# Nanobody substitutions against a *Saccharomonospora* DUF4440 domain-containing protein

Target sequence: MTAESLPGDVHAVHAVHAEIAAHHDLLAGWLGSECEPALLDDFRAAHTSDFELVGVDGTVVSPGELFDGLSRARNARPGLRIDVHDVRILADTPEFVLVRFGEDHRDGQHRSSRVVTALLLRDPTARNGLRWRHVHETARA

Starting nanobody, numbered sequentially along the chain: QVQLQESGGGLVQPGGSLRLSCAASGTDLKINVMGWYRQAPGKERELVASIFVRAGIEYAESVEGRFTISRDNVKNTLYLQMNSLKPEDTAMYYCRDESRGSWGQGTQVTVSS

All structures and effects on binding described here are model predictions, untested by experiment.

## 1. Candidate R100D

With R100D in the binder's CDR3, predicted binding is about the same, and the starting design remains the incumbent. R100 lies near the target's helical R72, a potentially repulsive pairing. Aspartate removes that pairing but finds no steady partner. A new salt bridge from binder R54 to target E103 comes with lost contacts elsewhere in CDR2, so the changes may offset one another.

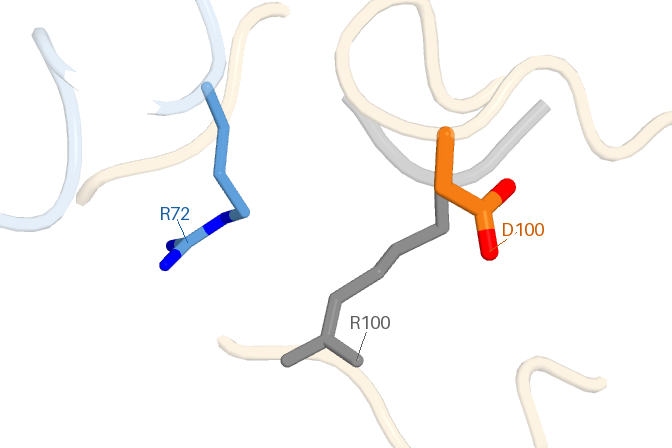
R100D near target R72, with the old side chain in gray, the new one in orange and target residues in blue. Only one of the repeated predictions is pictured each time, with dashes for its possible hydrogen bonds; the description keeps to bonds found in a majority of the models.

## 2. Candidate R54I

The CDR2 substitution R54I makes the modelled interaction stronger and is carried forward. Arginine lies against the target's helical leucines L27, L66 and L70 while forming a salt bridge with E137. Isoleucine keeps the leucine contacts, gives up the bridge and gains a backbone hydrogen bond to target R114. This greasy pocket probably suits a hydrocarbon side chain better than a charge that must shed water to enter.

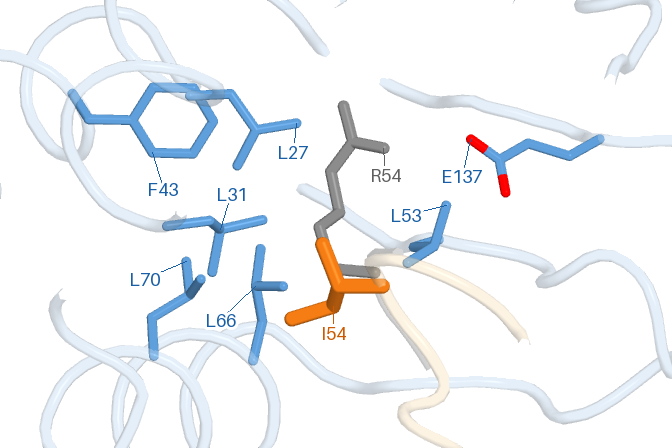
R54I among target L27, L31, F43, L53, L66, L70 and E137.

## 3. Candidate I31V, A55L, G56L

Combining I31V in CDR1 with A55L and G56L in CDR2 weakens predicted binding, and the incumbent stays. The shorter V31 still meets the target's helical E65 and G69 but loses D68. Binder A55 and G56 both hydrogen-bond through the backbone to target R77. As leucines they lose these bonds, L55 bonding to target R114 instead and L56 resting against H105. The added bulk may displace the loop, though no single substitution can be blamed.

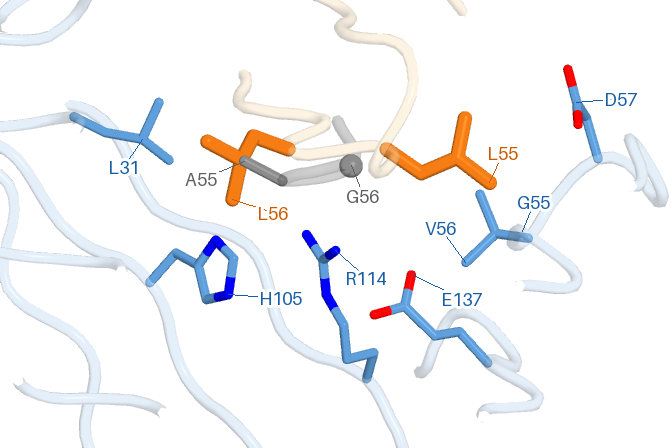
A55L and G56L, with the old binder laid onto the new pose, beside target L31, G55, V56, D57, H105, R114 and E137.

## 4. Candidate I54A, I57M

A candidate carrying I54A and I57M, both in CDR2, scores above the incumbent and replaces it. Alanine only grazes the leucine pocket that isoleucine occupies. Methionine trades a backbone hydrogen bond to target H110 for nonpolar contact with V56, in a target loop. Binder V33 and F52 also gain contact with target A73 and G69, respectively. A smaller residue at 54 may let its neighbours settle against the helix, but the gain could equally come from methionine.

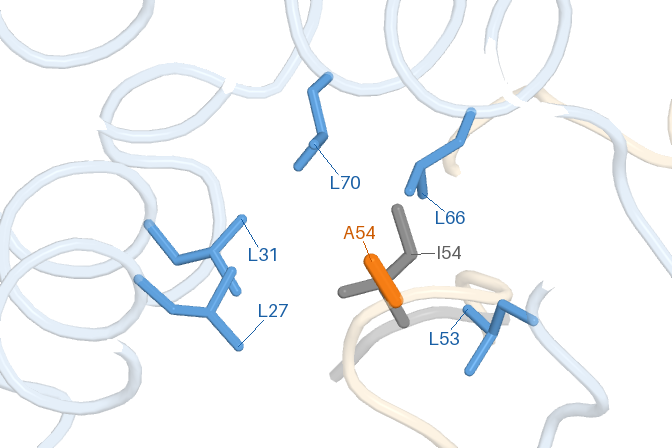
I54A facing target L27, L31, L53, L66 and L70.

## 5. Candidate V33Y, A55L

The modelled interaction gets weaker with V33Y in CDR1 and A55L in CDR2, so neither is kept. V33 fits against the target's loop alanines A73 and A76, whereas tyrosine leaves A73 and reaches R77. L55 adds contact with target L31 and R77, but binder S50 loses its hydrogen bond to R77. Enlarging both side chains may crowd that arginine.

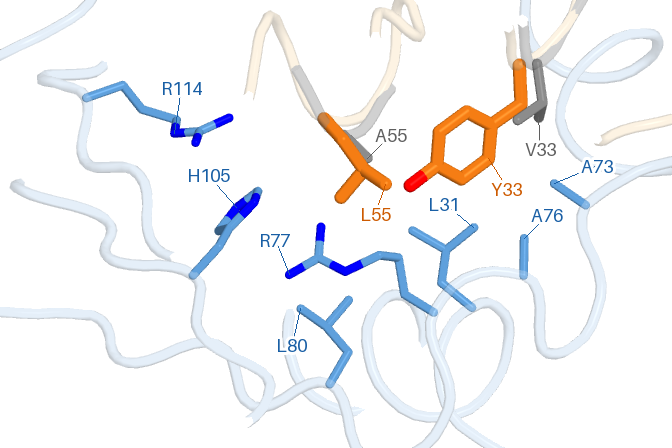
A55L and V33Y with target L31, A73, A76, R77, L80, H105 and R114.

## 6. Candidate S50R, V53I, R100K

Predicted binding is far weaker with S50R and V53I in CDR2 plus R100K in CDR3, and the incumbent stands. R50 forms a salt bridge with target D107, but replaces serine's hydrogen bond to R77 with a nearby like charge. I53 adds target L53 to valine's strand contacts, T59 and V61, while K100 keeps a positive charge beside target R72. Repulsion at R77 is a plausible cause, although it is not isolated.

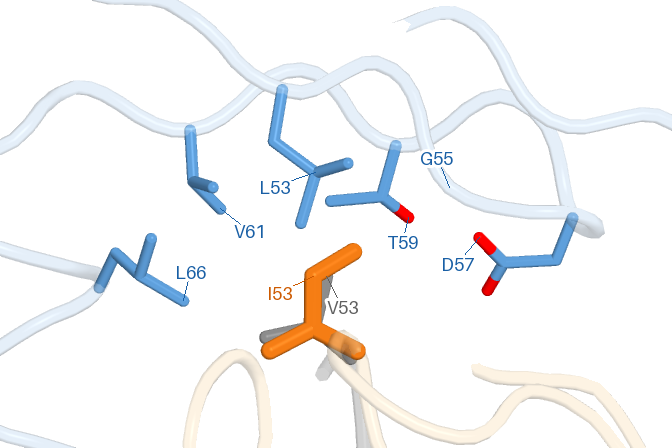
V53I beside target L53, G55, D57, T59, V61 and L66.

## 7. Candidate F52D, A54R

Together, the CDR2 substitutions F52D and A54R score far below the incumbent and are discarded. The model cannot place this binder with confidence, so only the old contacts are informative. F52 covers a nonpolar patch formed by target L31, G69, L70 and A73, and A54 borders the adjoining pocket. Charges are likely to suit both sites poorly. Since the starting design accommodates R54, losing the aromatic ring is the stronger suspect.

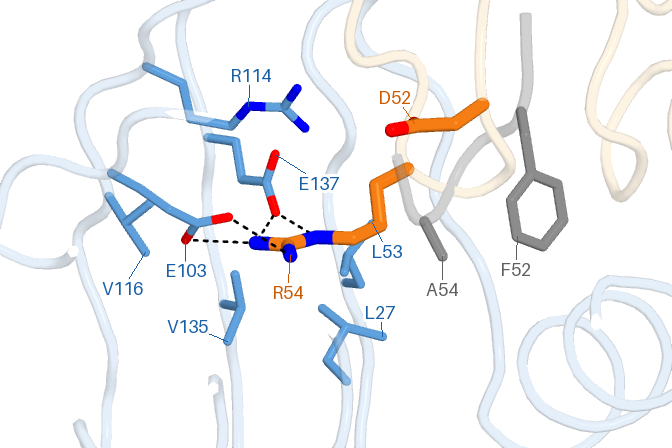
A54R and F52D with target L27, L53, E103, R114, V116, V135 and E137.

## 8. Candidate I31F

On its own, I31F in CDR1 makes the modelled interaction much weaker and is not retained. Isoleucine rests against the target's helical E65 and D68. Phenylalanine keeps E65 but shifts from D68 to V61 on the strand. Binder K30 meanwhile loses its contact with V61 and its hydrogen bond to the backbone of target V60. The ring appears to dislodge a useful neighbour.

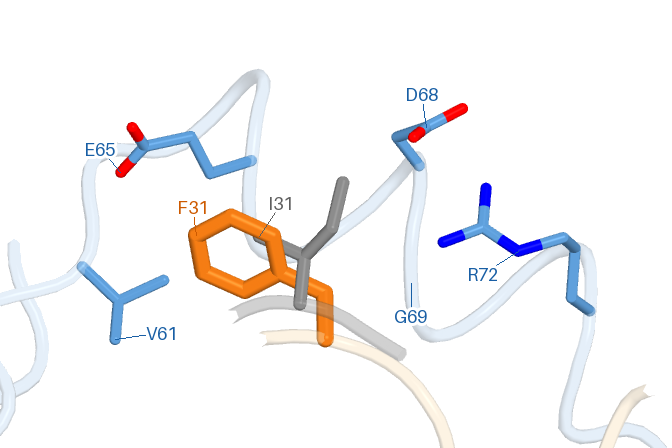
I31F near target V61, E65, D68, G69 and R72.

## 9. Candidate A55L

A55L alone, in CDR2, leaves predicted binding essentially unchanged, and the incumbent is kept. Leucine preserves the backbone hydrogen bond to target R114 and reaches L31, while binder E98 gains a salt bridge with target R77. However, binder F52 loses target L31, and binder V33 loses A73. The larger side chain seems to redistribute the packing without improving it.

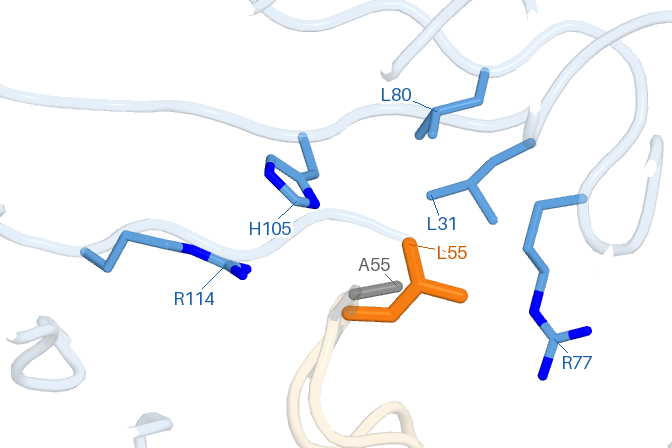
A55L among target L31, R77, L80, H105 and R114.

## 10. Candidate K30N, F52L, Y59W

With K30N in CDR1 and F52L and Y59W in CDR2, predicted binding is much weaker, and all are dropped. No reliable arrangement of the complex emerges. In the incumbent, K30 lies along target T59 and V61, hydrogen-bonds to the V60 backbone and pairs with E65. Asparagine lacks its reach and charge, while leucine lacks the flat face of F52. Either loss could matter, and a cost from replacing Y59, which only brushes target H110, cannot be excluded.

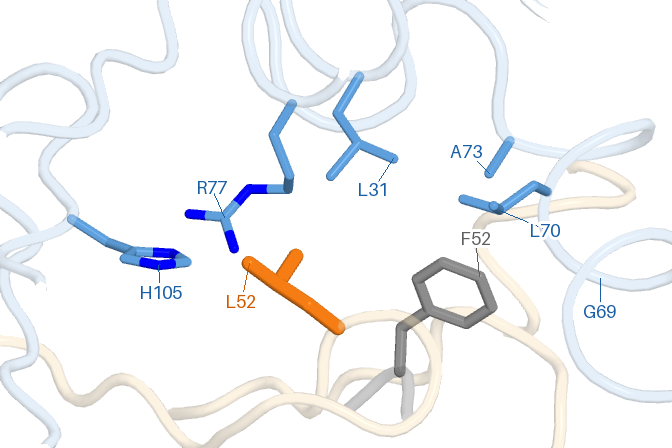
F52L with target L31, G69, L70, A73, R77 and H105.

## 11. Candidate V33Y

Taken singly, V33Y in CDR1 scores below the incumbent, which stays. Tyrosine again exchanges target A73 for R77, and binder S50 again loses its hydrogen bond to that arginine. New contacts from binder E58 to target H105 and S112 evidently do not compensate. As A55L alone has little effect, tyrosine probably explains the decline in candidate 5 as well.

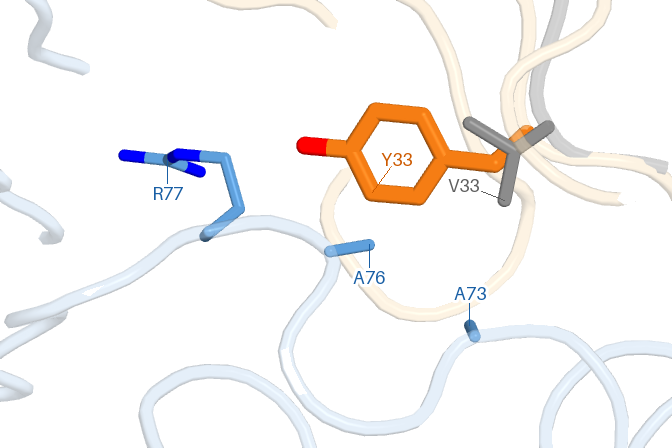
V33Y beside target A73, A76 and R77.

## 12. Candidate N32G, M57E, Y59W

The modelled interaction gets far weaker under N32G in CDR1 with M57E and Y59W in CDR2, and the set is discarded. Glycine loses asparagine's hydrogen bond to target R72. E57 gives up methionine's contact with target V56 and forms a backbone hydrogen bond to S112. W59 merely skims target Q109, H110 and R111. The lost contacts may both contribute, but their effects cannot be separated from that of tryptophan.

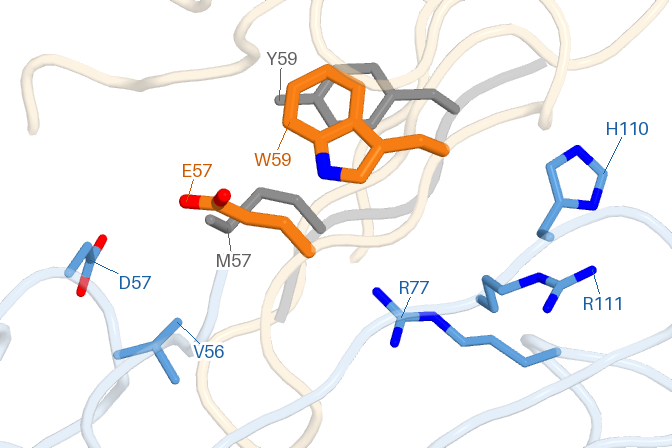
M57E and Y59W near target V56, D57, R77, H110 and R111.

## 13. Candidate K30M, S99E

Pairing K30M in CDR1 with S99E in CDR3 gives much weaker predicted binding, so the incumbent holds. The binder's placement is too uncertain for new contacts to be read. Methionine resembles lysine in length but cannot reproduce its bonds to target E65 and the V60 backbone. S99 lies against target R72, where glutamate might seem complementary. Together with candidate 10, this suggests that lysine's charged tip matters, though K30 is not changed alone in either.

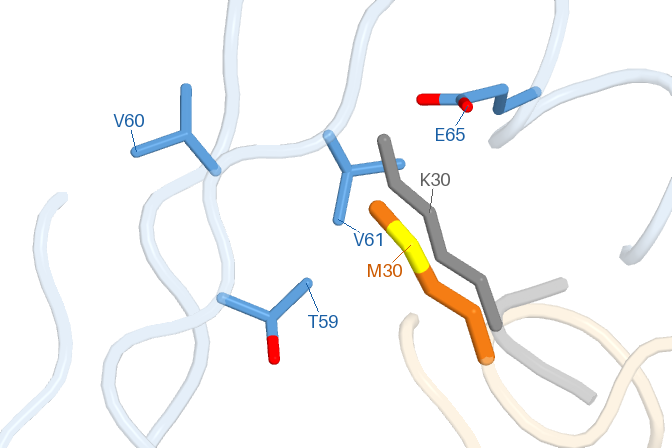
K30M with target T59, V60, V61 and E65.

## 14. Candidate I51V, A54I, Y59G

The CDR2 combination I51V, A54I and Y59G scores well below the incumbent and is set aside. V51 loses isoleucine's faint contact with target D57 and R77, while G59 stays marginal near H110. I54 fills the pocket against target L27, F43, L53 and L66, but binder G56 loses its backbone bond to R77. Isoleucine at 54 is accommodated in candidate 2, so the large drop may also reflect reduced support for the loop from positions 51 and 59.

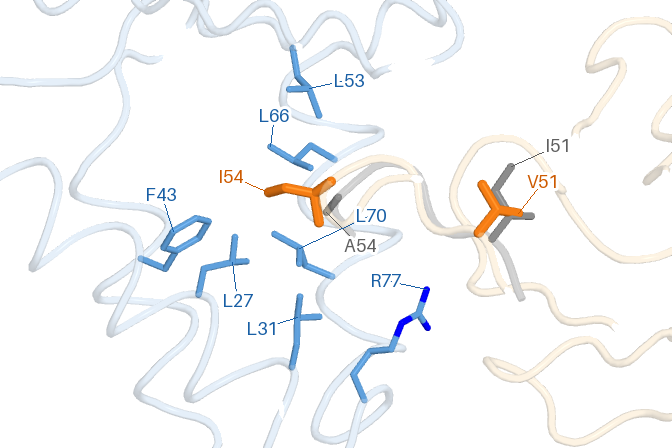
A54I and I51V with target L27, L31, F43, L53, L66, L70 and R77.

## 15. Candidate L29V, A55L, R100Y

Predicted binding is stronger with L29V in CDR1, A55L in CDR2 and R100Y in CDR3, and this candidate becomes the incumbent. Position 29 has no steady target contact before or after. L55 meets target L31 and R77 and keeps its backbone bond to R114. Y100 maintains contact with target R72 without the like charge, and an aromatic ring can lie favorably against arginine. Because A55L alone changes little, tyrosine is a plausible source of the gain, although V29 could act indirectly.

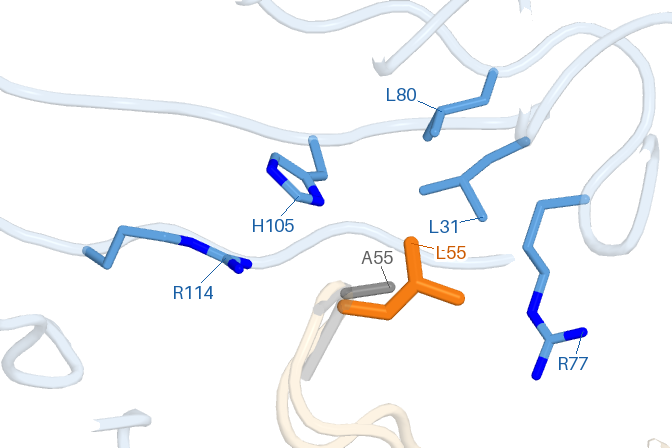
A55L beside target L31, R77, L80, H105 and R114.

## 16. Candidate A54Y, G56A, Y59S

Introducing A54Y, G56A and Y59S into CDR2 greatly weakens the modelled interaction, and the incumbent is retained. Y54 extends into the pocket, meeting target L27, F43, L53, L66 and L70. A56 rests against target V56, and S59 stays peripheral near H110. However, binder E58 no longer lies against target R77 and H110, and binder K30 loses V61. Filling the pocket may push the loop out of position, though the other substitutions could also be responsible.

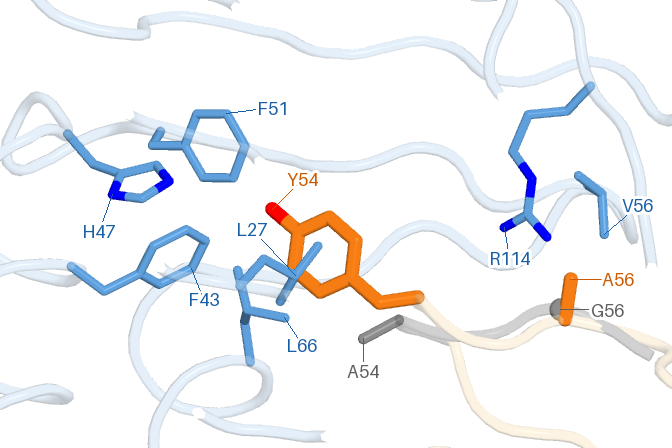
A54Y and G56A with target L27, F43, H47, F51, V56, L66 and R114.

## What the target wants from a binder

Candidate 15 is the best design overall and scores far above the start. It carries L29V, R54A, A55L, I57M and R100Y.

Final sequence: QVQLQESGGGLVQPGGSLRLSCAASGTDVKINVMGWYRQAPGKERELVASIFVALGMEYAESVEGRFTISRDNVKNTLYLQMNSLKPEDTAMYYCRDESYGSWGQGTQVTVSS

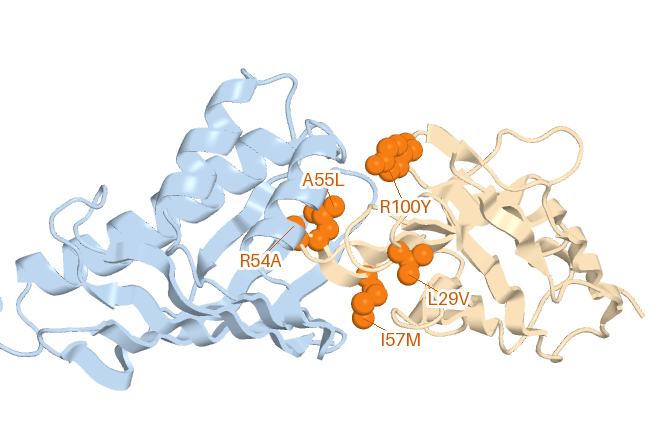
The final complex, with the target in pale blue, the binder in pale orange and side chains that differ from the start as orange spheres.

The predictions favor a nonpolar CDR2 centre, with aromatic F52 over target G69, L70 and A73, V53 against the target's strand residues L53 and V61, and M57 against target V56. At binder position 54, isoleucine outperforms arginine, and the best design has alanine, so filling the pocket appears unnecessary. Position 55 accepts alanine or leucine, both able to bond through the backbone to target R114.

Polar contacts surround this centre. Binder K30 engages target E65 and the V60 backbone, while framework R71 and N73 hold target D57 and T59. The target's arginines appear to suit neutral or acidic partners: binder S50, E58 and E98 for R77, and N32, S99 and Y100 for R72.

The clearest substitutions to avoid are the aromatic ones tried at binder positions 31 and 33, where the smaller isoleucine and valine are favored. Evidence from combined substitutions also argues against replacing K30 or F52, or placing a positive charge at position 50. Every candidate that alters binder Y59 scores far below its incumbent, which its slight target contact does not explain, so the predictions favor keeping that tyrosine too.